# Mutations of a minibinder against a Chitinophagaceae cupin domain

The target is a cupin domain-containing protein from a Chitinophagaceae bacterium.

Target sequence: MRYLIVFACFSVTNLFAQSHVSLDTLIPKGAYENISLQPLNSDSNVTSIVIWIKEEVKPHLHATHSEHAYILEGSGRMLLDGKTIDVKAGDLIFMPQGIVHAVKVTSAVPMKVLSIQAPAFDGKDRIAVDVQW

Starting minibinder: DKEAQELFQKEIREYLKRMYKEQGLDPKEVEEMEDFSPQQILAFMQYLADNRDENPELTEKLFSLQV

The two are predicted to dock like this:
């Protein structure tokens, strides 16, 4: 009953999405091994989420979306379109639709990332790519 | 792509079927539901983020599929 009500309520209203969020104080809810994720906002044009990464995100591409990733905390090495770059807090990375990317975290603290995807999340965007780097 | 989408849809259905059984409802009603919309998937991810301790392994698996 509780889960049905929560699931249905979130699917029918935009009141779930807040227009103002303080990212500086946002932390993961509970323990996690590699990836934690917090949805922020979504409408028909754009989706925003925060992602915490302890170790890595494996190579993949987005079939239907472009993505901006703004690094809020931490640092790592990133595969992007066949090249490896070092990234750190304060960096903005653009991952065009169809471009392979990945990250290996190098900081002791998790990498915290604001991800903005356009067009909006459609549930079928991510395609894993078997590439070594 | 298609395989990851099917897995996400399957995991949501399996979770809902367990909840239906626990509440004395018929889990076959979940089988008859249409595929979940992107908004429903995002709402489920928000639920998992808020309730990670209840489903830690499922949450880790599904979040890894979305990043």
């Amino acid at each position: 009953m509780r889960y049905l009500i929560v699931f249905a309520c979130f699917s029918v209203t935009n009141l779930f999405a807040q227009s103002h969020v303080s990212l500086d104080t946002l932390i993961p809810k509970g323990a996690y091994e590699n990836i934690s994720l917090q949805p922020l906002n979504s409408d028909s044009n754009v989706t925003s989420i925060v992602i915490w990464i302890k170790e890595e995100v494996k190579p993949h591409l987005h079939a239907t979306h472009s993505e901006h990733a703004y690094i809020l905390e931490g640092s790592g090495r990133m595969l992007l379109d066949g090249k490896t770059i070092d990234v750190k807090a304060g960096d903005l990375i653009f991952m065009p639709q169809g471009i392979v990317h990945a990250v290996k975290v190098t900081s002791a603290v998790p990498m915290k990332v604001l991800s903005i995807q356009a067009p909006a999340f459609d549930g079928k965007d991510r395609i894993a790519v078997d590439v070594q780097w | 792509d298609k395989e990851a989408q099917e897995l996400f849809q399957k995991e949501i259905r399996e979770y809902l079927k367990r909840m239906y059984k626990e509440q004395g409802l018929d889990p076959k009603e979940v089988e008859e539901m249409e595929d979940f919309s992107p908004q429903q998937i995002l709402a489920f991810m928000q639920y998992l983020a808020d309730n990670r301790d209840e489903n830690p392994e499922l949450t880790e698996k599904l979040f890894s599929l979305q990043v």

All structures and outcomes here are computed: a prediction, not an assay, decides how each variant is judged.

## Q46I

Q46, in the binder's third helix, hydrogen-bonds to target Q38. In the Q46I variant, the binder's predicted hold on the target is about the same. Isoleucine cannot form that bond but meets target L15, F16 and P39, so nonpolar contact may compensate for the loss. The starting design remains the running best.

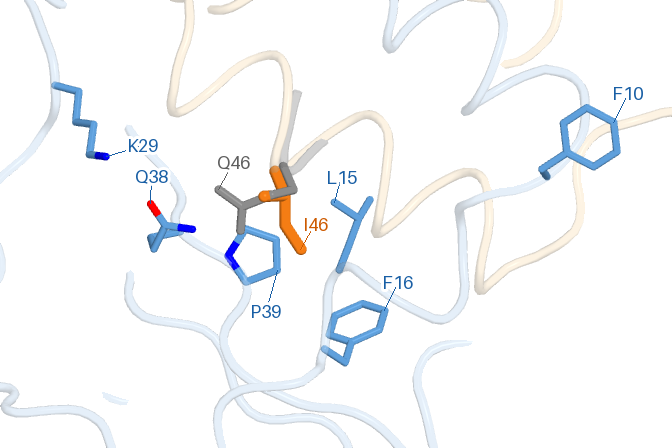
Q46I, with the old side chain in gray, the new one in orange, and target residues including L15, F16, Q38 and P39 in blue. Each close-up shows one of several predicted models, with close polar atoms joined by dashes; the discussion ignores those that don't recur across predictions.

## E54K

Binder E54, also in the third helix, has no lasting contact with the target. Against the running best, the E54K variant is predicted to bind equivalently. Lysine finds no partner either, which probably explains why the charge reversal is tolerated. Contacts appear elsewhere, with target R2, C9 and F10, but bring no advantage, and E54 stays.

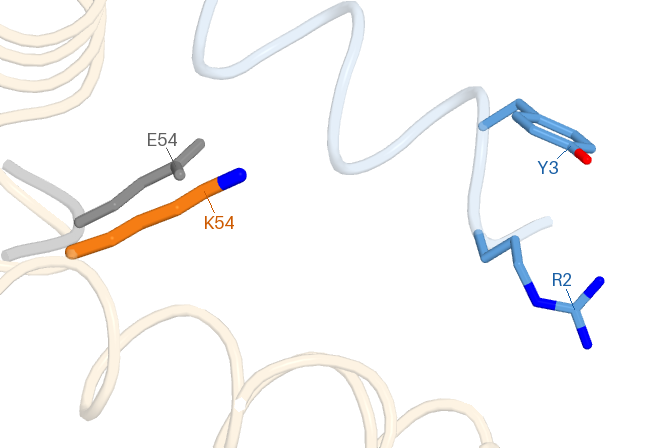
E54K with target R2 and Y3.

## L42K

L42, in the binder's third helix, rests against target F121. Under L42K, predicted binding is worse. The model cannot place this variant reliably, so its contacts are unknown. A charged amine is plausibly a poor substitute for leucine beside an aromatic ring, and L42 is kept.

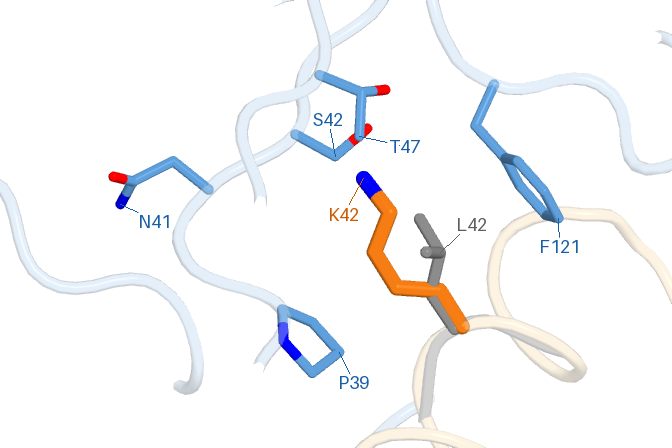
L42K laid onto the earlier design's pose, with target P39, N41, S42 and F121.

## E60K

E60, in the binder's fourth helix, hydrogen-bonds to the backbone of target E33, N34 and I35. In the E60K variant, the modelled hold on the target is weaker, and no dependable arrangement emerges. A carboxylate can accept hydrogen bonds from a run of backbone amides, whereas lysine's side chain only donates them. That mismatch is the likely cost, and E60 stays.

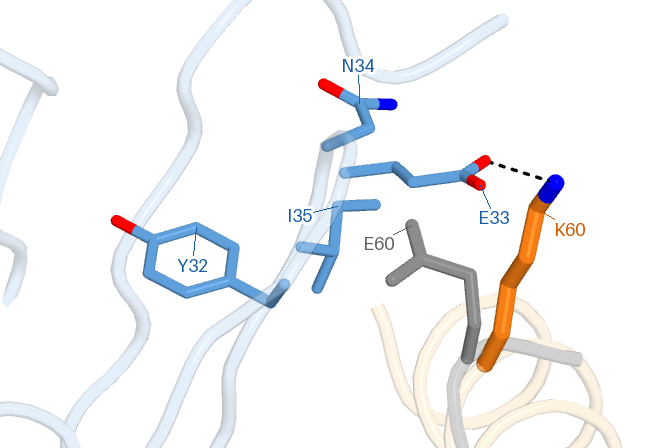
E60K with target Y32, E33, N34 and I35.

## Y47L

Binder Y47 lies in the third helix without a consistent target partner. The Y47L variant is computed to bind about as well as the running best. Leucine reaches target I5, and binder Q23 meets target Y3. These contacts with the target's N-terminal stretch seem to add little, and the mutation is not adopted.

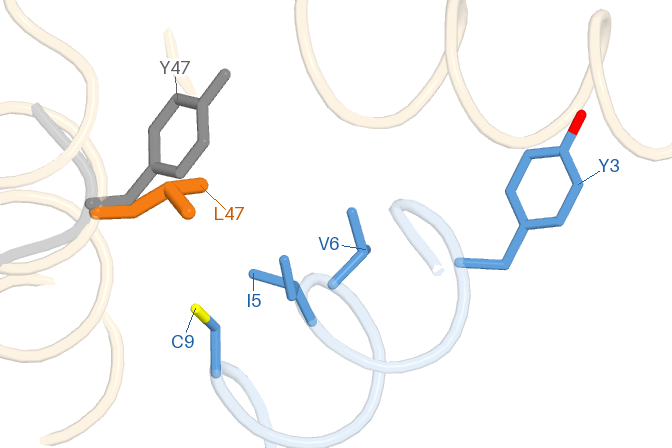
Y47L with target Y3, I5, V6 and C9.

## A49R

A49, in the binder's third helix, only grazes target K29, L37 and Q38. Under A49R, binding is predicted to be worse, and the placement of the binder becomes uncertain. Arginine may be too large for this space, and it would bring a positive charge close to target K29. Alanine is retained.

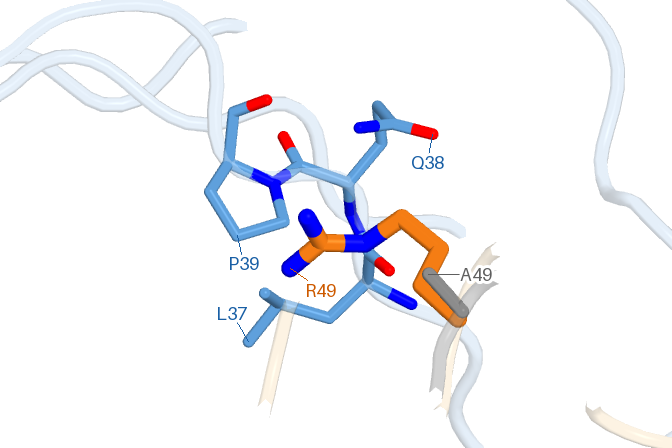
A49R laid onto the earlier design's pose, with target L37, Q38 and P39.

## D1Y

D1, at the binder's N-terminus, shares a backbone-to-backbone hydrogen bond with target R126. In the D1Y variant, the predicted hold on the target is stronger. The tyrosine merely brushes target I127, too little to explain the gain. Elsewhere, binder Q9 engages target D122 and K124, and binder D35 forms a salt bridge with K124, while a few contacts of binder P38, L42 and E60 lapse. The benefit may therefore be indirect. D1Y becomes the running best.

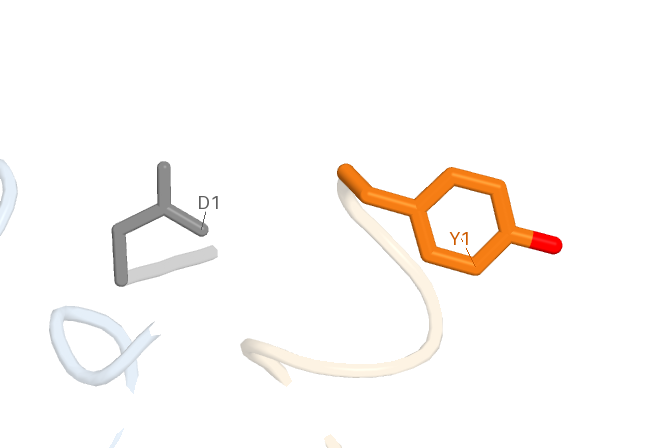
D1Y with the old binder laid onto the new pose and no target residue close enough to draw.

## Q66E

In the running best, Q66 of the fourth helix lies against target L37, I49 and F121, and its backbone hydrogen-bonds to target Q117. The Q66E variant is predicted to bind far worse, with no trustworthy model of the complex. Glutamate is nearly the same shape as glutamine, which points to the cost of placing a charge among hydrophobic side chains. The mutation is discarded.

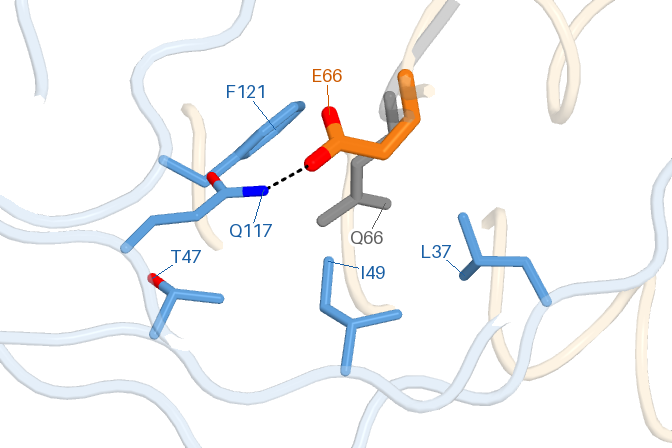
Q66E with target L37, I49, Q117 and F121.

## Q46Y

Binder Q46 now touches target P39 as well as bonding to target Q38. Under Q46Y, computed binding is worse, and the variant has no well-defined placement. Tyrosine presumably gives up the glutamine's bond, and its rigid ring may fit less easily than isoleucine does. Q46 remains.

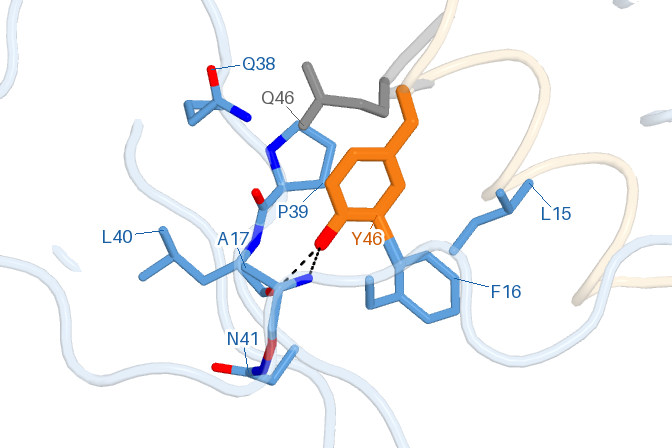
Q46Y with target L15, F16, Q38, P39 and L40.

## L65K

L65, in the binder's fourth helix, makes only marginal contact with target F121 and R126. In the L65K variant, the predicted hold is far weaker, and the binder cannot be positioned with confidence. Such light contacts do not account for so large a loss. Repulsion from target R126 or disturbed packing within the binder could contribute. L65 is kept.

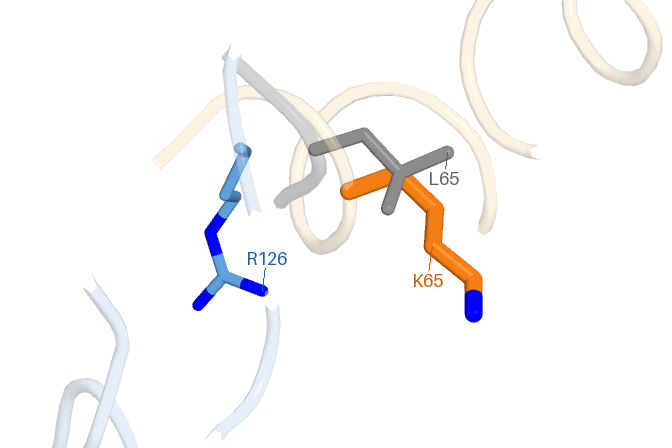
L65K with target R126.

## Q40L

Binder Q40, in the third helix, leans on target F10. The Q40L variant is predicted to be roughly equivalent to the running best. Leucine keeps no regular target contact, and the binder shifts: its Q5 and E34 gain hydrogen bonds to target K124, while its Q9 lets go of target D122 and K124. These exchanges appear to cancel, and Q40 stays.

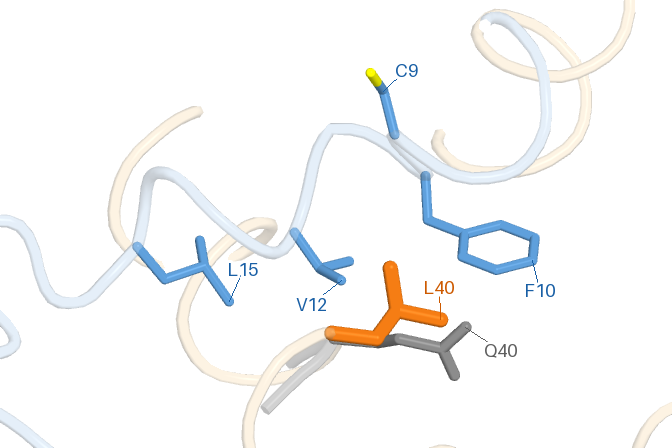
Q40L with target C9, F10, V12 and L15.

## F63M

F63, in the binder's fourth helix, covers S36 and L37 on a target strand. Under F63M, modelled binding is worse, and the geometry of the complex is unresolved. Methionine is also hydrophobic, so the site probably favors the broad, rigid face of a ring over a flexible chain. F63 is retained.

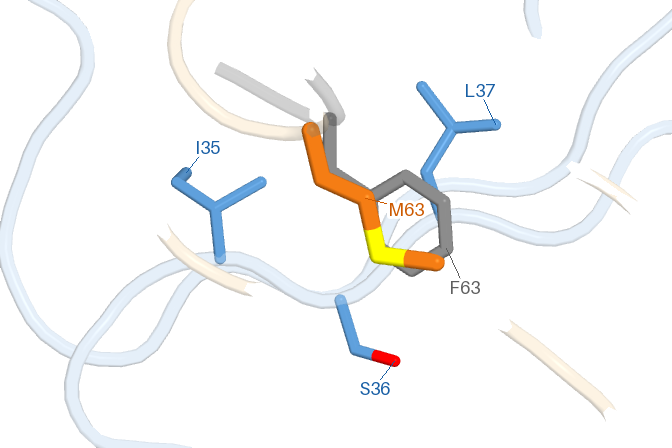
F63M with target I35, S36 and L37.

## Q66A

Binder Q66 still sits among target L37, I49 and F121, with its backbone bonded to target Q117. In the Q66A variant, the binder's hold is predicted to be stronger. Alanine touches only F121, but binder M45 gains contact with target L37, and binder E60 recovers its bond to the backbone of target E33. Together with Q66E, this suggests that a polar group is a burden here and that a methyl lets neighboring residues settle. Q66A joins D1Y in the running best.

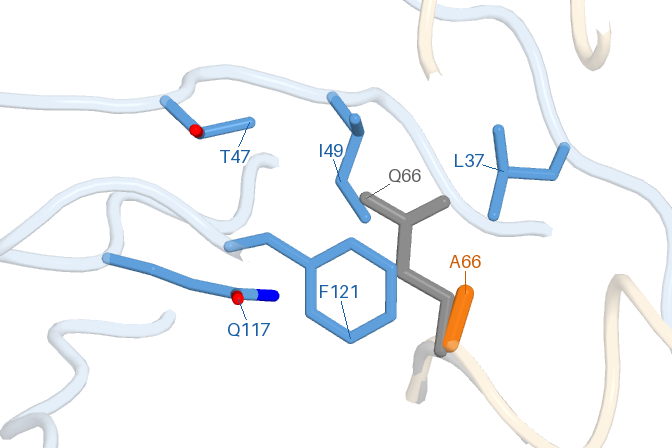
Q66A with target L37, I49, Q117 and F121.

## A43V

Binder A43, in the third helix, has only a glancing contact with target A8. Against the running best, the A43V variant is predicted to bind worse. Valine reaches target F10 and L15, and binder Y1 and P38 gain contacts, but the binder loses the Q9 interactions with target D122 and K124 and the D35 salt bridge. The added bulk may draw it away from that target loop, and valine also suits a helix less well. A43 stays.

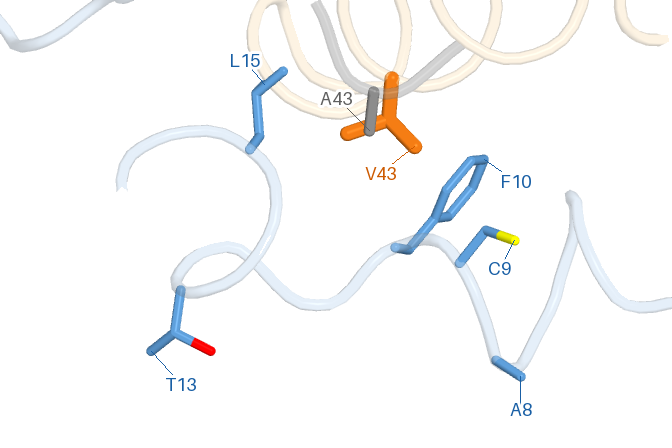
A43V with target A8, F10, T13 and L15.

## E34D

E34, in the loop before the binder's third helix, has no persistent target contact. Under E34D, predicted binding is better. The aspartate's backbone hydrogen-bonds to target K124, and the binder moves: its Q5 bonds to the backbone of target R126, and its P38 meets target S42 and D43. Binder Q9 and L16 lose contacts. The shorter side chain may favor a different loop conformation, although a similar shift with Q40L brings no gain, so the explanation is incomplete. E34D is carried forward with D1Y and Q66A.

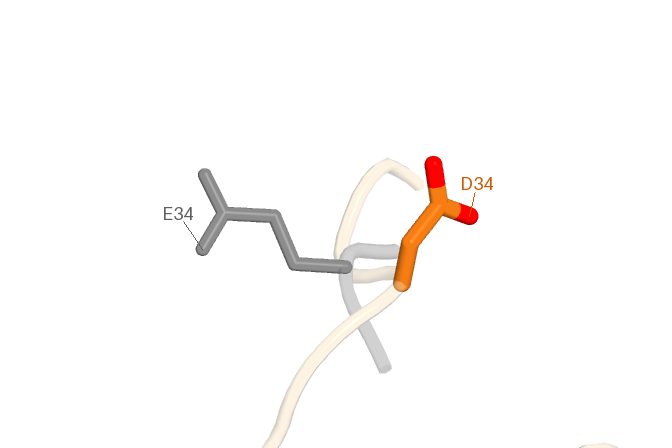
E34D, with no target residue close enough to draw.

## Y15F

Y15, in the binder's first helix, does not engage the target consistently. In the Y15F variant, the computed hold is essentially unchanged. Phenylalanine likewise stays clear of the target, so the hydroxyl seems to matter little. The running best keeps Y15.

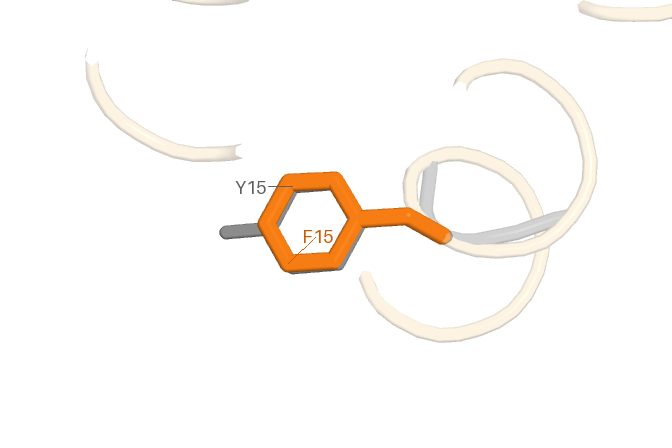
Y15F, with no target residue near enough to show.

## A66S

In the running best, A66 touches target F121 and bonds through its backbone to target Q117. The A66S variant is predicted to bind worse. Serine preserves both interactions, so lost contacts are not the explanation. Its hydroxyl probably pays a penalty for shedding water in nonpolar surroundings, consistent with the results for glutamine and glutamate. A66 remains.

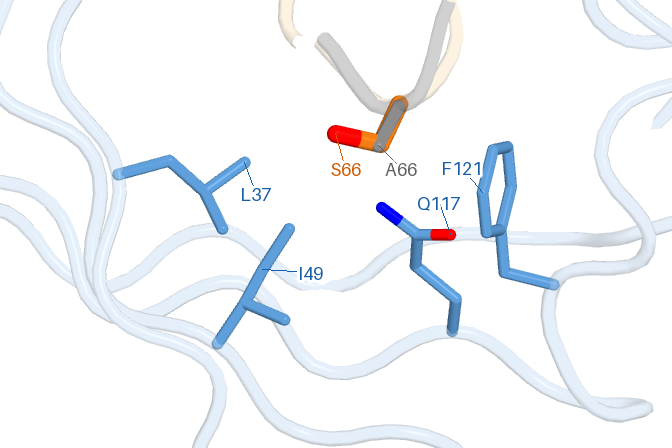
A66S with target L37, I49, Q117 and F121.

## Y1D

Binder Y1 now only skims target R126 and A128. Under Y1D, which restores the starting residue, predicted binding is better. Aspartate lies against target R126, forms a salt bridge with it, and hydrogen-bonds to the backbone of target A128. The starting design has neither this salt bridge nor the A128 bond, so the shift accompanying E34D may have brought them within reach. The preferred residue thus appears to depend on the rest of the binder. Y1D is adopted, leaving E34D + Q66A as the running best.

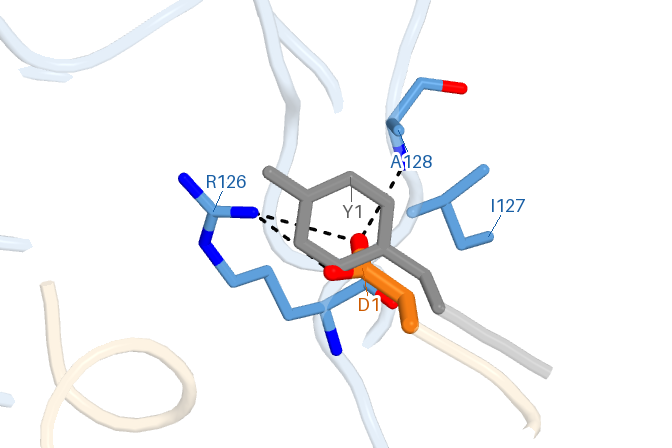
Y1D with target R126, I127 and A128.

## Q46V

Binder Q46 retains its hydrogen bond to target Q38 and its contact with target P39. In the Q46V variant, the predicted hold is far weaker. Valine meets target L15, F16 and P39, as isoleucine does, but the Q38 bond is gone and binder M45 loses target L37. The smaller side chain may compensate less well, although the two mutations are made in different backgrounds, and the contacts do not fully explain the gap. Q46 is kept.

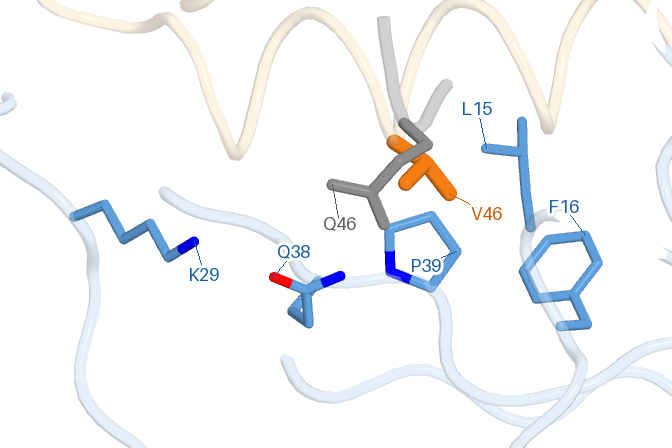
Q46V with target L15, F16, Q38 and P39.

## The E34D + Q66A design

The best design overall carries E34D + Q66A. It is predicted to bind far better than the starting design, and its interface is modelled with confidence.

Final sequence: DKEAQELFQKEIREYLKRMYKEQGLDPKEVEEMDDFSPQQILAFMQYLADNRDENPELTEKLFSLAV

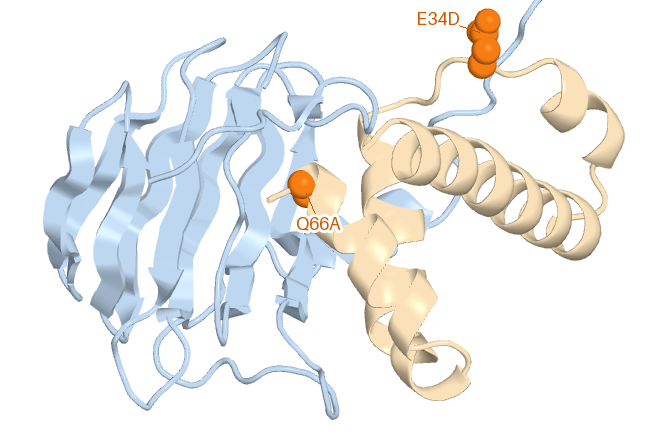
The whole final complex, with the target in pale blue, the binder in pale orange, and side chains that differ from the start as orange spheres.

## What the target wants from a binder

The predictions favor nonpolar coverage of target F121 and the strand segment from S36 to S42, supplied chiefly by the binder's third and fourth helices. The preferred binder residues are leucine at 42 and 65, an aromatic ring at 63, and alanine at 66. Binder F8, I41, M45 and V67 add hydrophobic contacts, though their importance is untested.

Around this center, the predictions favor well-matched polar groups: binder E60 for the backbone of target E33 to I35, binder Q46 for target Q38, and, in the final arrangement, binder D1 for target R126. Aspartate is preferred at binder position 34, whose backbone bonds to target K124. Binder D35 and D50 form salt bridges with target K124 and K29, although neither is mutated.

The changes to avoid in the binder are lysine at 42, 60 or 65, methionine at 63, polar or charged side chains at 66, tyrosine or valine at 46, and the bulkier valine at 43 or arginine at 49. Binder positions 15, 40, 47 and 54 tolerate the substitutions tried, and added contact with the target's N-terminal stretch brings no predicted gain.